The target is a YbhB/YbcL family Raf kinase inhibitor-like protein from Bacteroidota.

Target sequence: MTIKSVFDHATEIPKNYTCFGPNVNPPLFIDEVPEEAKSLVLIFEDLNSAPLWTHWMLFNIPVTTTEIKEGEVPQGAVEGLANNHTHGYEGPCPKYFEGIHHYRYRLFALGIELDLPAASERDIVEQQMEGHVVAKADLEGICNSNSPMFA

Starting minibinder sequence: LLSFLDEDDDSEESEEKRQLFRNMKYRLYHYQHGMRRILEEDGEVTEEGFEIMEEKGKDIVKEVVKVYFKKQGEEFDEELFEEAYEFYKKILRE

Folding the sequences together gives this model.
Amino acid sequence: MTIKSVFDHATEIPKNYTCFGPNVNPPLFIDEVPEEAKSLVLIFEDLNSAPLWTHWMLFNIPVTTTEIKEGEVPQGAVEGLANNHTHGYEGPCPKYFEGIHHYRYRLFALGIELDLPAASERDIVEQQMEGHVVAKADLEGICNSNSPMFA
Amino acid sequence: LLSFLDEDDDSEESEEKRQLFRNMKYRLYHYQHGMRRILEEDGEVTEEGFEIMEEKGKDIVKEVVKVYFKKQGEEFDEELFEEAYEFYKKILRE
């Protein structure tokens, strides 16, 4: 299983997907989902803030999804609660830190669908995922507060 | 409240507290941006809105302070948490 975008793994996240641009989710391309999977979960998080800061979470993404389009939630998917206490994509914001932060779009394939409402918290979603994860994939990106793109 | 933010104090403890506050500020900036989109009326947050943000943001502050004490190998100290929470309430209304 793979997850990709318009930027290469472990490279800078484009300005459009940050608070210096429109601040929308990047397009995410999904491939090689296991046949036993019944749903997908996407978690976007900052790896440099402890405990991990969840920027965006989708669950019950249909397994037939090959692209999460830029700025869109796939039909059938449900938005969970981000750590900013809202349910929607919030991109990296280099106004709030100095140096380099590492981010991760983590995709899970589950052998079940989750019976959970919109704006469910990450802890509850992860609890319901336990024992049902059949595959994982990562796309990493960086945000550098000193990048010329934020000048 | 600001004694541990003294930049001239290069002790390991003072640096760890500065990192605590940088992490806390980072998380709270994201939190405020998210919550303001929900709570603003005519471009301003009401007094009730600020009270909601103060109460709900307490867990964000507590999580960061817990990480700090765990990293130090020490028990959770309510005094540092109270200082951090008062700092949060101040920056929230600025």
């Amino acid at each position: 299983m793979t997850i990709k975008s318009v930027f290469d793994h472990a490279t800078e996240i484009p300005k459009n997907y940050t608070c210096f641009g429109p601040n929308v989710n990047p397009p995410l391309f999904i491939d090689e989902v296991p046949e036993e999977a019944k749903s997908l979960v996407l978690i976007f998080e900052d790896l440099n803030s402890a405990p991990l800061w969840t920027h965006w979470m989708l669950f019950n993404i249909p397994v037939t999804t090959t692209e999460i389009k830029e700025g869109e939630v796939p039909q059938g998917a449900v938005e969970g609660l981000a750590n900013n206490h809202t349910h929607g994509y919030e991109g990296p914001c280099p106004k709030y830190f100095e140096g380099i932060h590492h981010y991760r779009y983590r995709l899970f394939a589950l052998g079940i669908e989750l019976d959970l409402p919109a704006a469910s918290e990450r802890d509850i979603v992860e609890q319901q995922m336990e024992g049902h994860v059949v595959a994982k994939a990562d796309l990493e990106g960086i945000c550098n507060s000193n990048s010329p793109m934020f000048a | 409240l600001l004694s541990f933010l003294d930049e001239d104090d290069d002790s390991e403890e003072s640096e760890e507290k500065r990192q605590l506050f940088r992490n806390m500020k980072y998380r709270l900036y994201h939190y405020q941006h998210g919550m303001r989109r929900i709570l603003e009326e005519d471009g301003e947050v009401t007094e009730e809105g600020f009270e909601i943000m103060e109460e709900k943001g307490k867990d964000i502050v507590k999580e960061v302070v817990k990480v700090y004490f765990k990293k130090q190998g020490e028990e959770f100290d309510e005094e540092l948490f109270e200082e951090a929470y008062e700092f949060y309430k101040k920056i929230l209304r600025e």

Every structure here, and every gain, loss or tie, is computed rather than measured.

## Step 1: Y26->E and R37->E

These replacements are predicted to make the binder far less potent than the starting design, our initial running best. On the binder's first helix, Y26 hydrogen-bonds to target D46 and Y103 and lies against D46, S49, Y96, F97 and H101, while binder R37 only grazes target T86. The variant has no reliable pose. Glutamate at 26 would remove the ring and put negative charge near D46, a plausible cost, though R37->E may contribute.

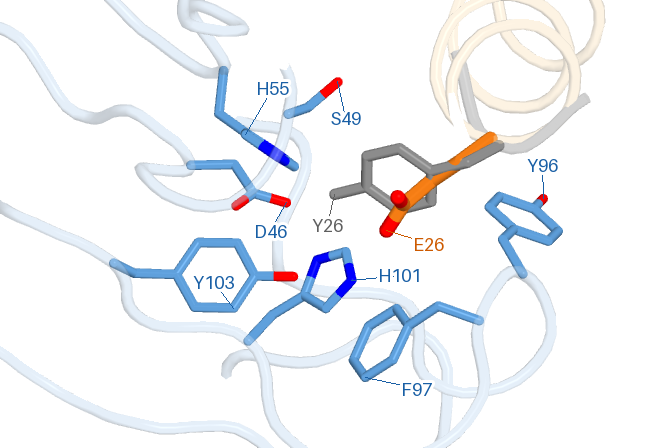
Y26->E near target D46, Y96 and Y103, overlaid on the earlier pose, with the old side chain gray, the new orange and target residues blue. The close-ups each come from a single predicted structure, whose polar contacts are dashed; the text counts only contacts that most of the models share.

## Step 2: Y26->K and H30->E

This pair is predicted to fall far short of the running best. Binder H30, a turn beyond Y26, contacts target W53, H55, C93 and Y96 and hydrogen-bonds to E90. No dependable pose emerges, but charged side chains probably suit these aromatic surroundings poorly, and target E90 could repel the new glutamate.

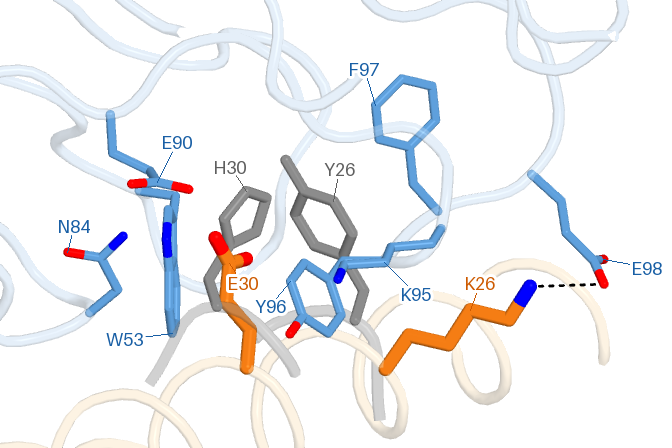
Y26->K and H30->E with target W53, E90, Y96 and F97.

## Step 3: R27->Q and Y31->F

The variant's modelled grip is about as tight as before. Binder Q27 keeps arginine's hydrogen bond to the target P51 backbone and its contact with W53, but loses P51 packing. Binder residues 23 and 27 both stop bonding to target S49. Binder F31 still rests on target N84 and H85 and adds W53, while binder K56 and V67 pick up H85 and P51. Gains may offset losses, and neither replacement is kept.

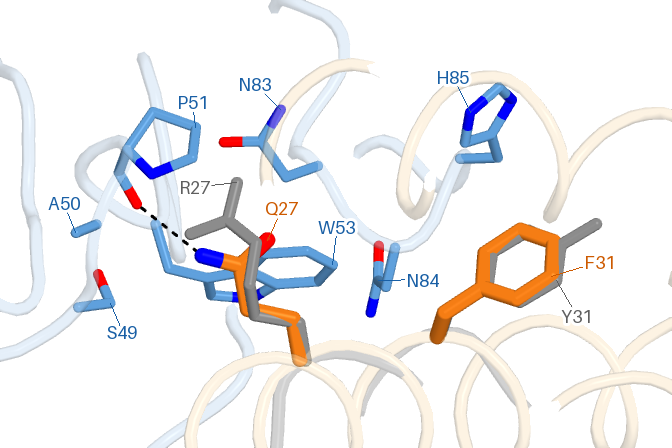
R27->Q and Y31->F with target S49, P51, W53, N84 and H85.

## Step 4: R27->F and G34->I

This variant is predicted to perform far worse than the running best, and cannot be placed with confidence. Phenylalanine cannot make binder R27's side-chain hydrogen bonds to target S49 and P51. Binder G34 skims target N84, T86 and E90, where a branched side chain may not fit. Either could be responsible.

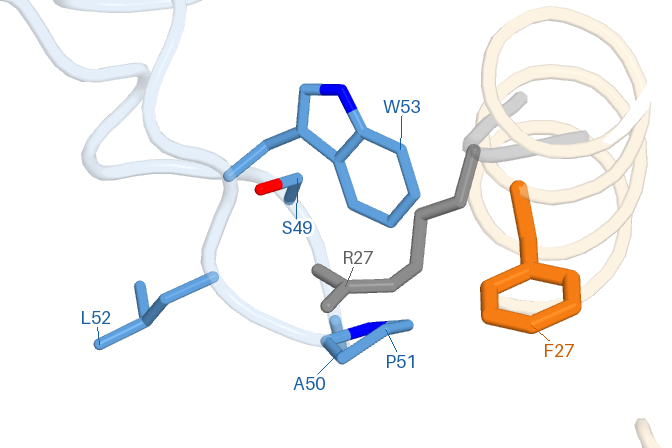
R27->F beside target S49, P51 and W53.

## Step 5: H30->M and Y31->F

As modelled, this pair enhances binding and becomes the running best. Binder M30 keeps target W53, C93 and Y96 but gives up H55 and E90, while F31 preserves tyrosine's contacts with target N84 and H85. Binder H33 gains packing and a hydrogen bond with target Y96, and binder R37 forms a salt bridge with E90. Binder Y26 loses its bond to target Y103, and I60 leaves W53.

Flexible, nonpolar methionine plausibly suits the aromatic patch while freeing E90 for arginine. It is not tested alone, so the credit belongs to the pair.

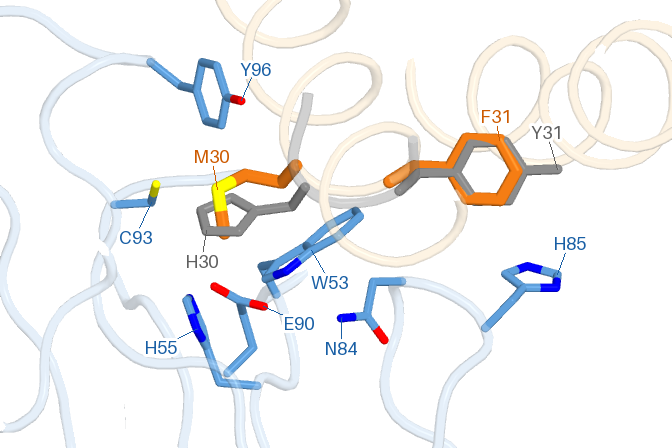
H30->M and Y31->F with target W53, N84, H85, C93 and Y96.

## Step 6: R37->G and K56->D

Predicted binding deteriorates sharply, leaving no trustworthy pose. Glycine removes binder R37's salt bridge to target E90 and may destabilize the helix. On the binder's second helix, short, acidic aspartate replaces the lysine lying against target H85. Their effects cannot be separated.

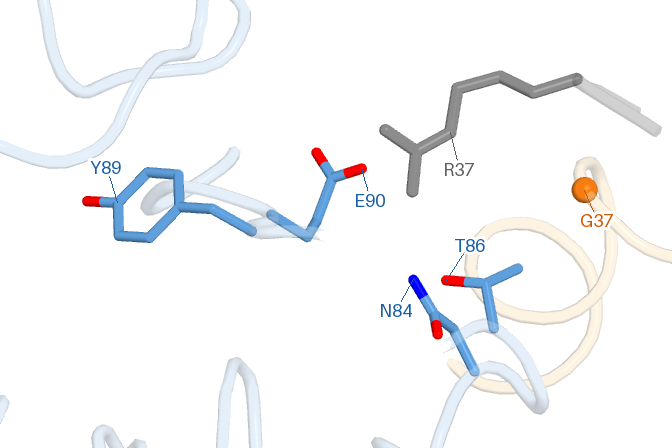
R37->G near target T86 and E90, overlaid on the earlier pose.

## Step 7: Y26->I and F31->W

These replacements are expected to leave the binder much less potent, and its placement is uncertain. Isoleucine offers neither binder Y26's hydroxyl for target D46 nor its flat ring for Y96 and F97, so hydrophobicity alone may not suffice. Tryptophan at 31 could also crowd target N84 and H85.

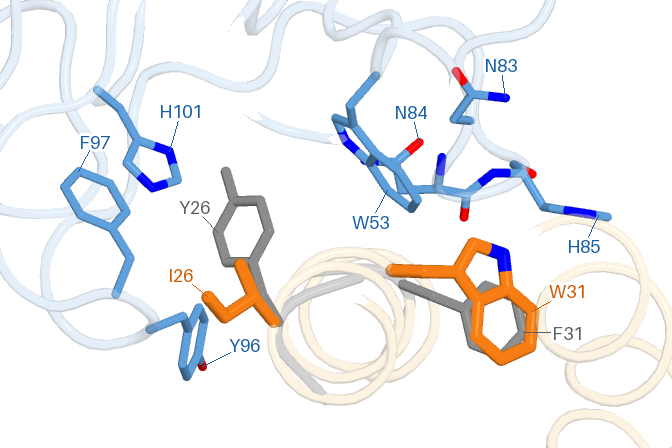
Y26->I and F31->W near target N84, H85, Y96 and F97, overlaid on the earlier pose.

## Step 8: Y29->M and E63->I

This pair underperforms the running best in the prediction. Binder position 29, on the first helix, still touches target Y96, and position 63, on the second, still touches P51. The contacts do not explain the decline.

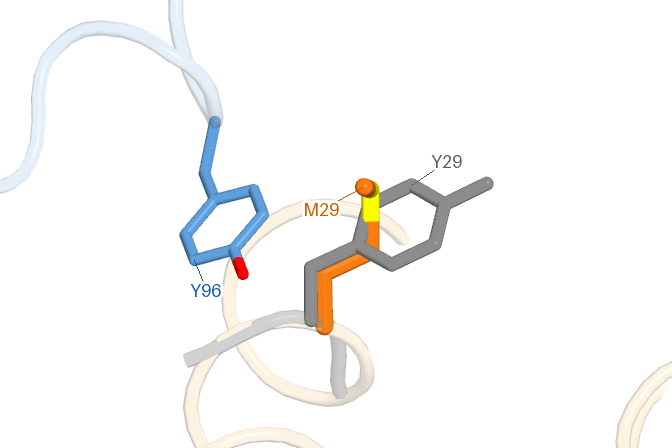
Y29->M beside target Y96.

## Step 9: R27->N and K56->Q

The computed grip is about the same, and the running best stays. Binder N27 retains the target S49 hydrogen bond and W53 contact but loses P51, and binder N23 loses its bonds to S49 and the A50 backbone. In exchange, binder Q56 adds a hydrogen bond to target H85, Q32 bonds to Y96, H33 reaches C93 and I60 regains W53. As in step 3, a smaller polar residue at 27 seems tolerable when other contacts compensate.

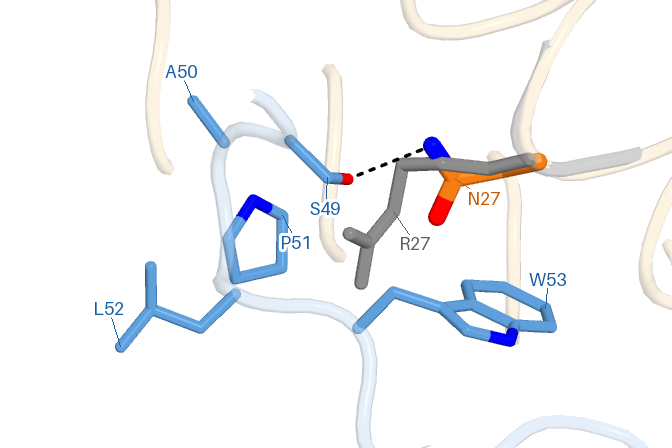
R27->N beside target S49, P51 and W53.

## Step 10: Y29->N and M30->N

This variant is predicted to fare far worse than the running best. Binder N29 maintains contact with target Y96. Binder N30 keeps only target W53, losing C93 and Y96, although binder I60 returns to W53. Asparagine may be too short and polar to fill methionine's place.

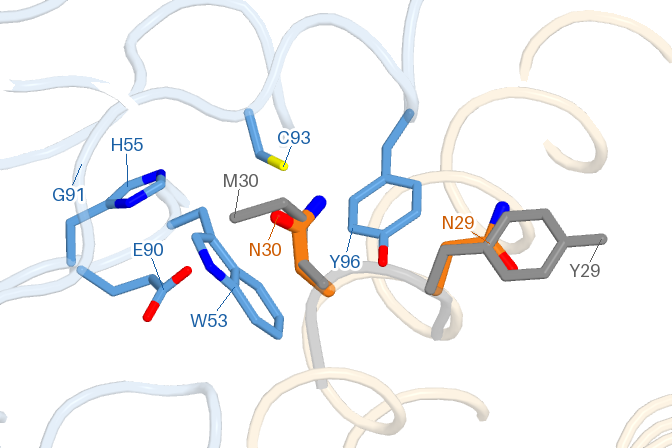
Y29->N and M30->N with target W53, C93 and Y96.

## Step 11: Y29->I and G34->Q

In the model these replacements severely impair binding, and no convincing pose results. Binder Y29 had rested on target Y96, and G34 had brushed N84 and T86. As in step 4, enlarging 34 may obstruct close approach to that target loop, though isoleucine at 29 could share the blame.

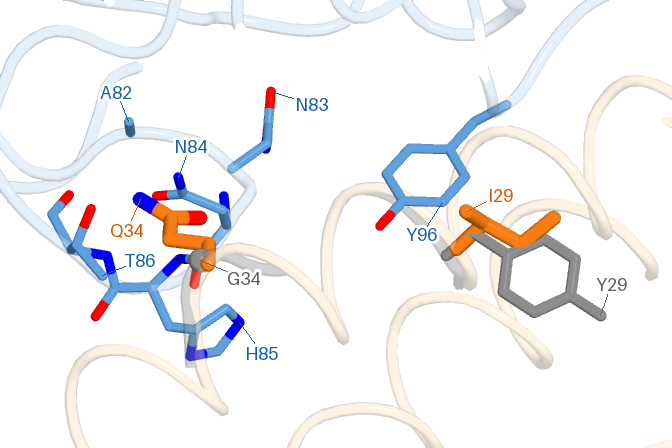
Y29->I and G34->Q near target N84, T86 and Y96, overlaid on the earlier pose.

## Step 12: L1->Q and Y29->N

Predicted binding improves, making this the running best. Binder position 1, in the terminal loop, has no lasting target contact before or after, and N29 touches target Y96 as tyrosine did. The contacts leave the gain unexplained. Still, Y29->N is evidently acceptable, which points to M30->N as the likelier problem in step 10.

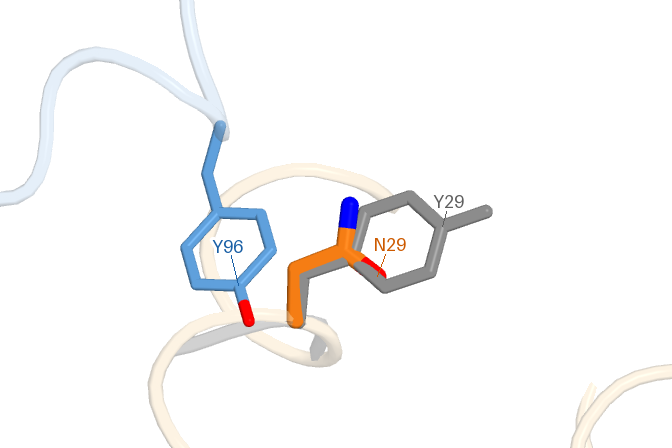
Y29->N beside target Y96.

## Step 13: M30->N and K56->R

This pair is expected to make the binder far less potent than the running best. Binder R56 stays against target H85 and I60 regains W53, but N30 again loses target C93 and Y96. The repeat strengthens the inference that 30 needs methionine's reach and nonpolar surface.

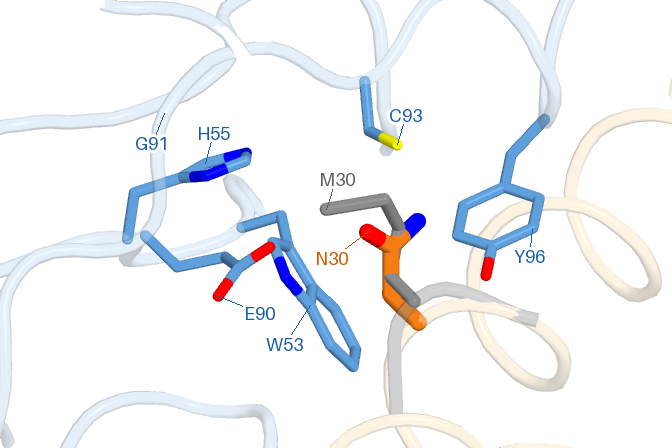
M30->N with target W53, C93 and Y96.

## Step 14: N29->S and K56->R

This variant roughly matches the running best in the prediction and is not kept. Binder S29 and R56 preserve the contacts with target Y96 and H85, and binder I60 regains W53. Both replacements appear tolerable, further implicating M30->N in step 13.

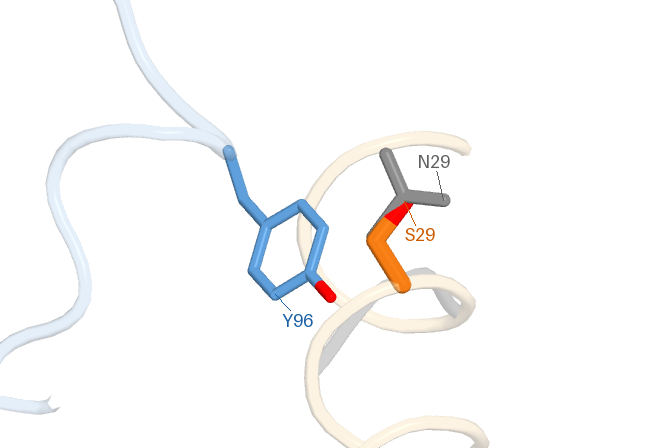
N29->S beside target Y96.

## Step 15: Y26->M and R27->Y

The modelled grip is far looser, with no well-defined pose. Methionine cannot reproduce binder Y26's ring or its hydroxyl bond to target D46. Rigid tyrosine may be unable to follow binder R27's path to target S49 and the P51 backbone. Either loss could account for the drop.

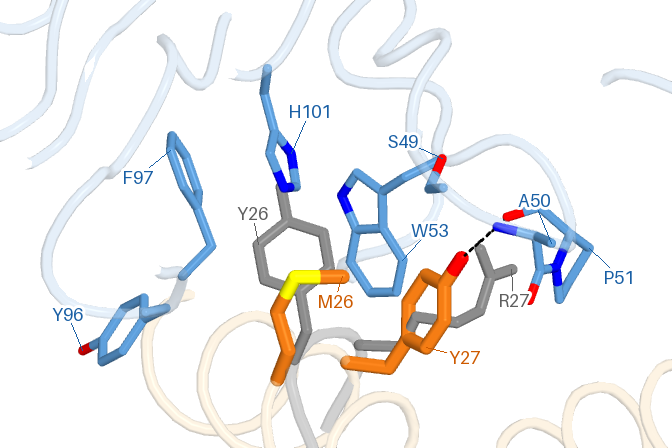
Y26->M and R27->Y with target S49, P51, W53, Y96 and F97.

## Step 16: R27->Q and N29->G

This variant is predicted to perform worse than the running best. Binder Q27 keeps the target P51 backbone bond and W53 contact but loses P51 packing, and neither it nor binder N23 bonds to S49. Binder G29 scarcely reaches target Y96, while F31 and I60 gain W53. Since R27->Q was tolerated in step 3, glycine is the likelier cause, through lost packing or a less stable helix, although the backgrounds differ.

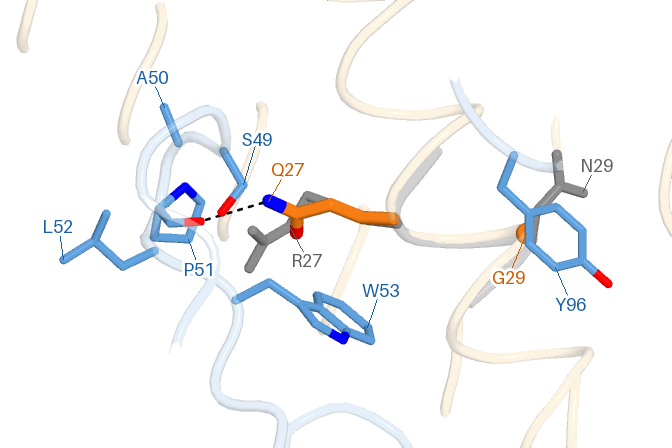
R27->Q and N29->G with target S49, P51, W53 and Y96.

## The resulting design

The best design comes from step 12 and carries L1->Q, Y29->N, H30->M and Y31->F. It is predicted to bind far better than the start, with a confidently modelled interface.

Final sequence: QLSFLDEDDDSEESEEKRQLFRNMKYRLNMFQHGMRRILEEDGEVTEEGFEIMEEKGKDIVKEVVKVYFKKQGEEFDEELFEEAYEFYKKILRE

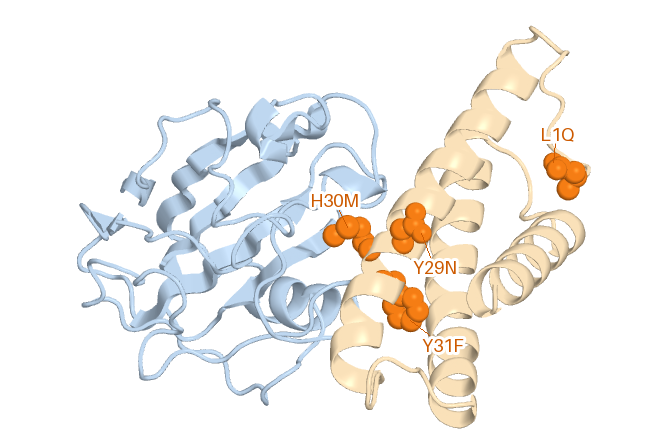
The final complex, with the target pale blue, the binder pale orange and side chains that differ from the start as orange spheres.

## What this target wants

The predictions favor a binder whose first helix carries the interface, with tyrosine at 26 bonding to target D46 and packing against Y96 and F97, and methionine at 30 covering target W53, C93 and Y96. Binder 27 suits arginine or a polar amide facing target S49 and P51. Phenylalanine at 31 fits against target N84 and H85, and binder H33 and R37 supply polar partners for target E90.

There is more latitude at binder 29, where asparagine or serine suffices beside target Y96, and at 56, where lysine, arginine or glutamine can meet target H85.

Because every replacement is tested in a pair, the cautions are inferences. The predictions argue against replacing binder Y26, enlarging G34 or removing R37, and against aromatics at 27, glycine at 29, asparagine or glutamate at 30, tryptophan at 31 and aspartate at 56.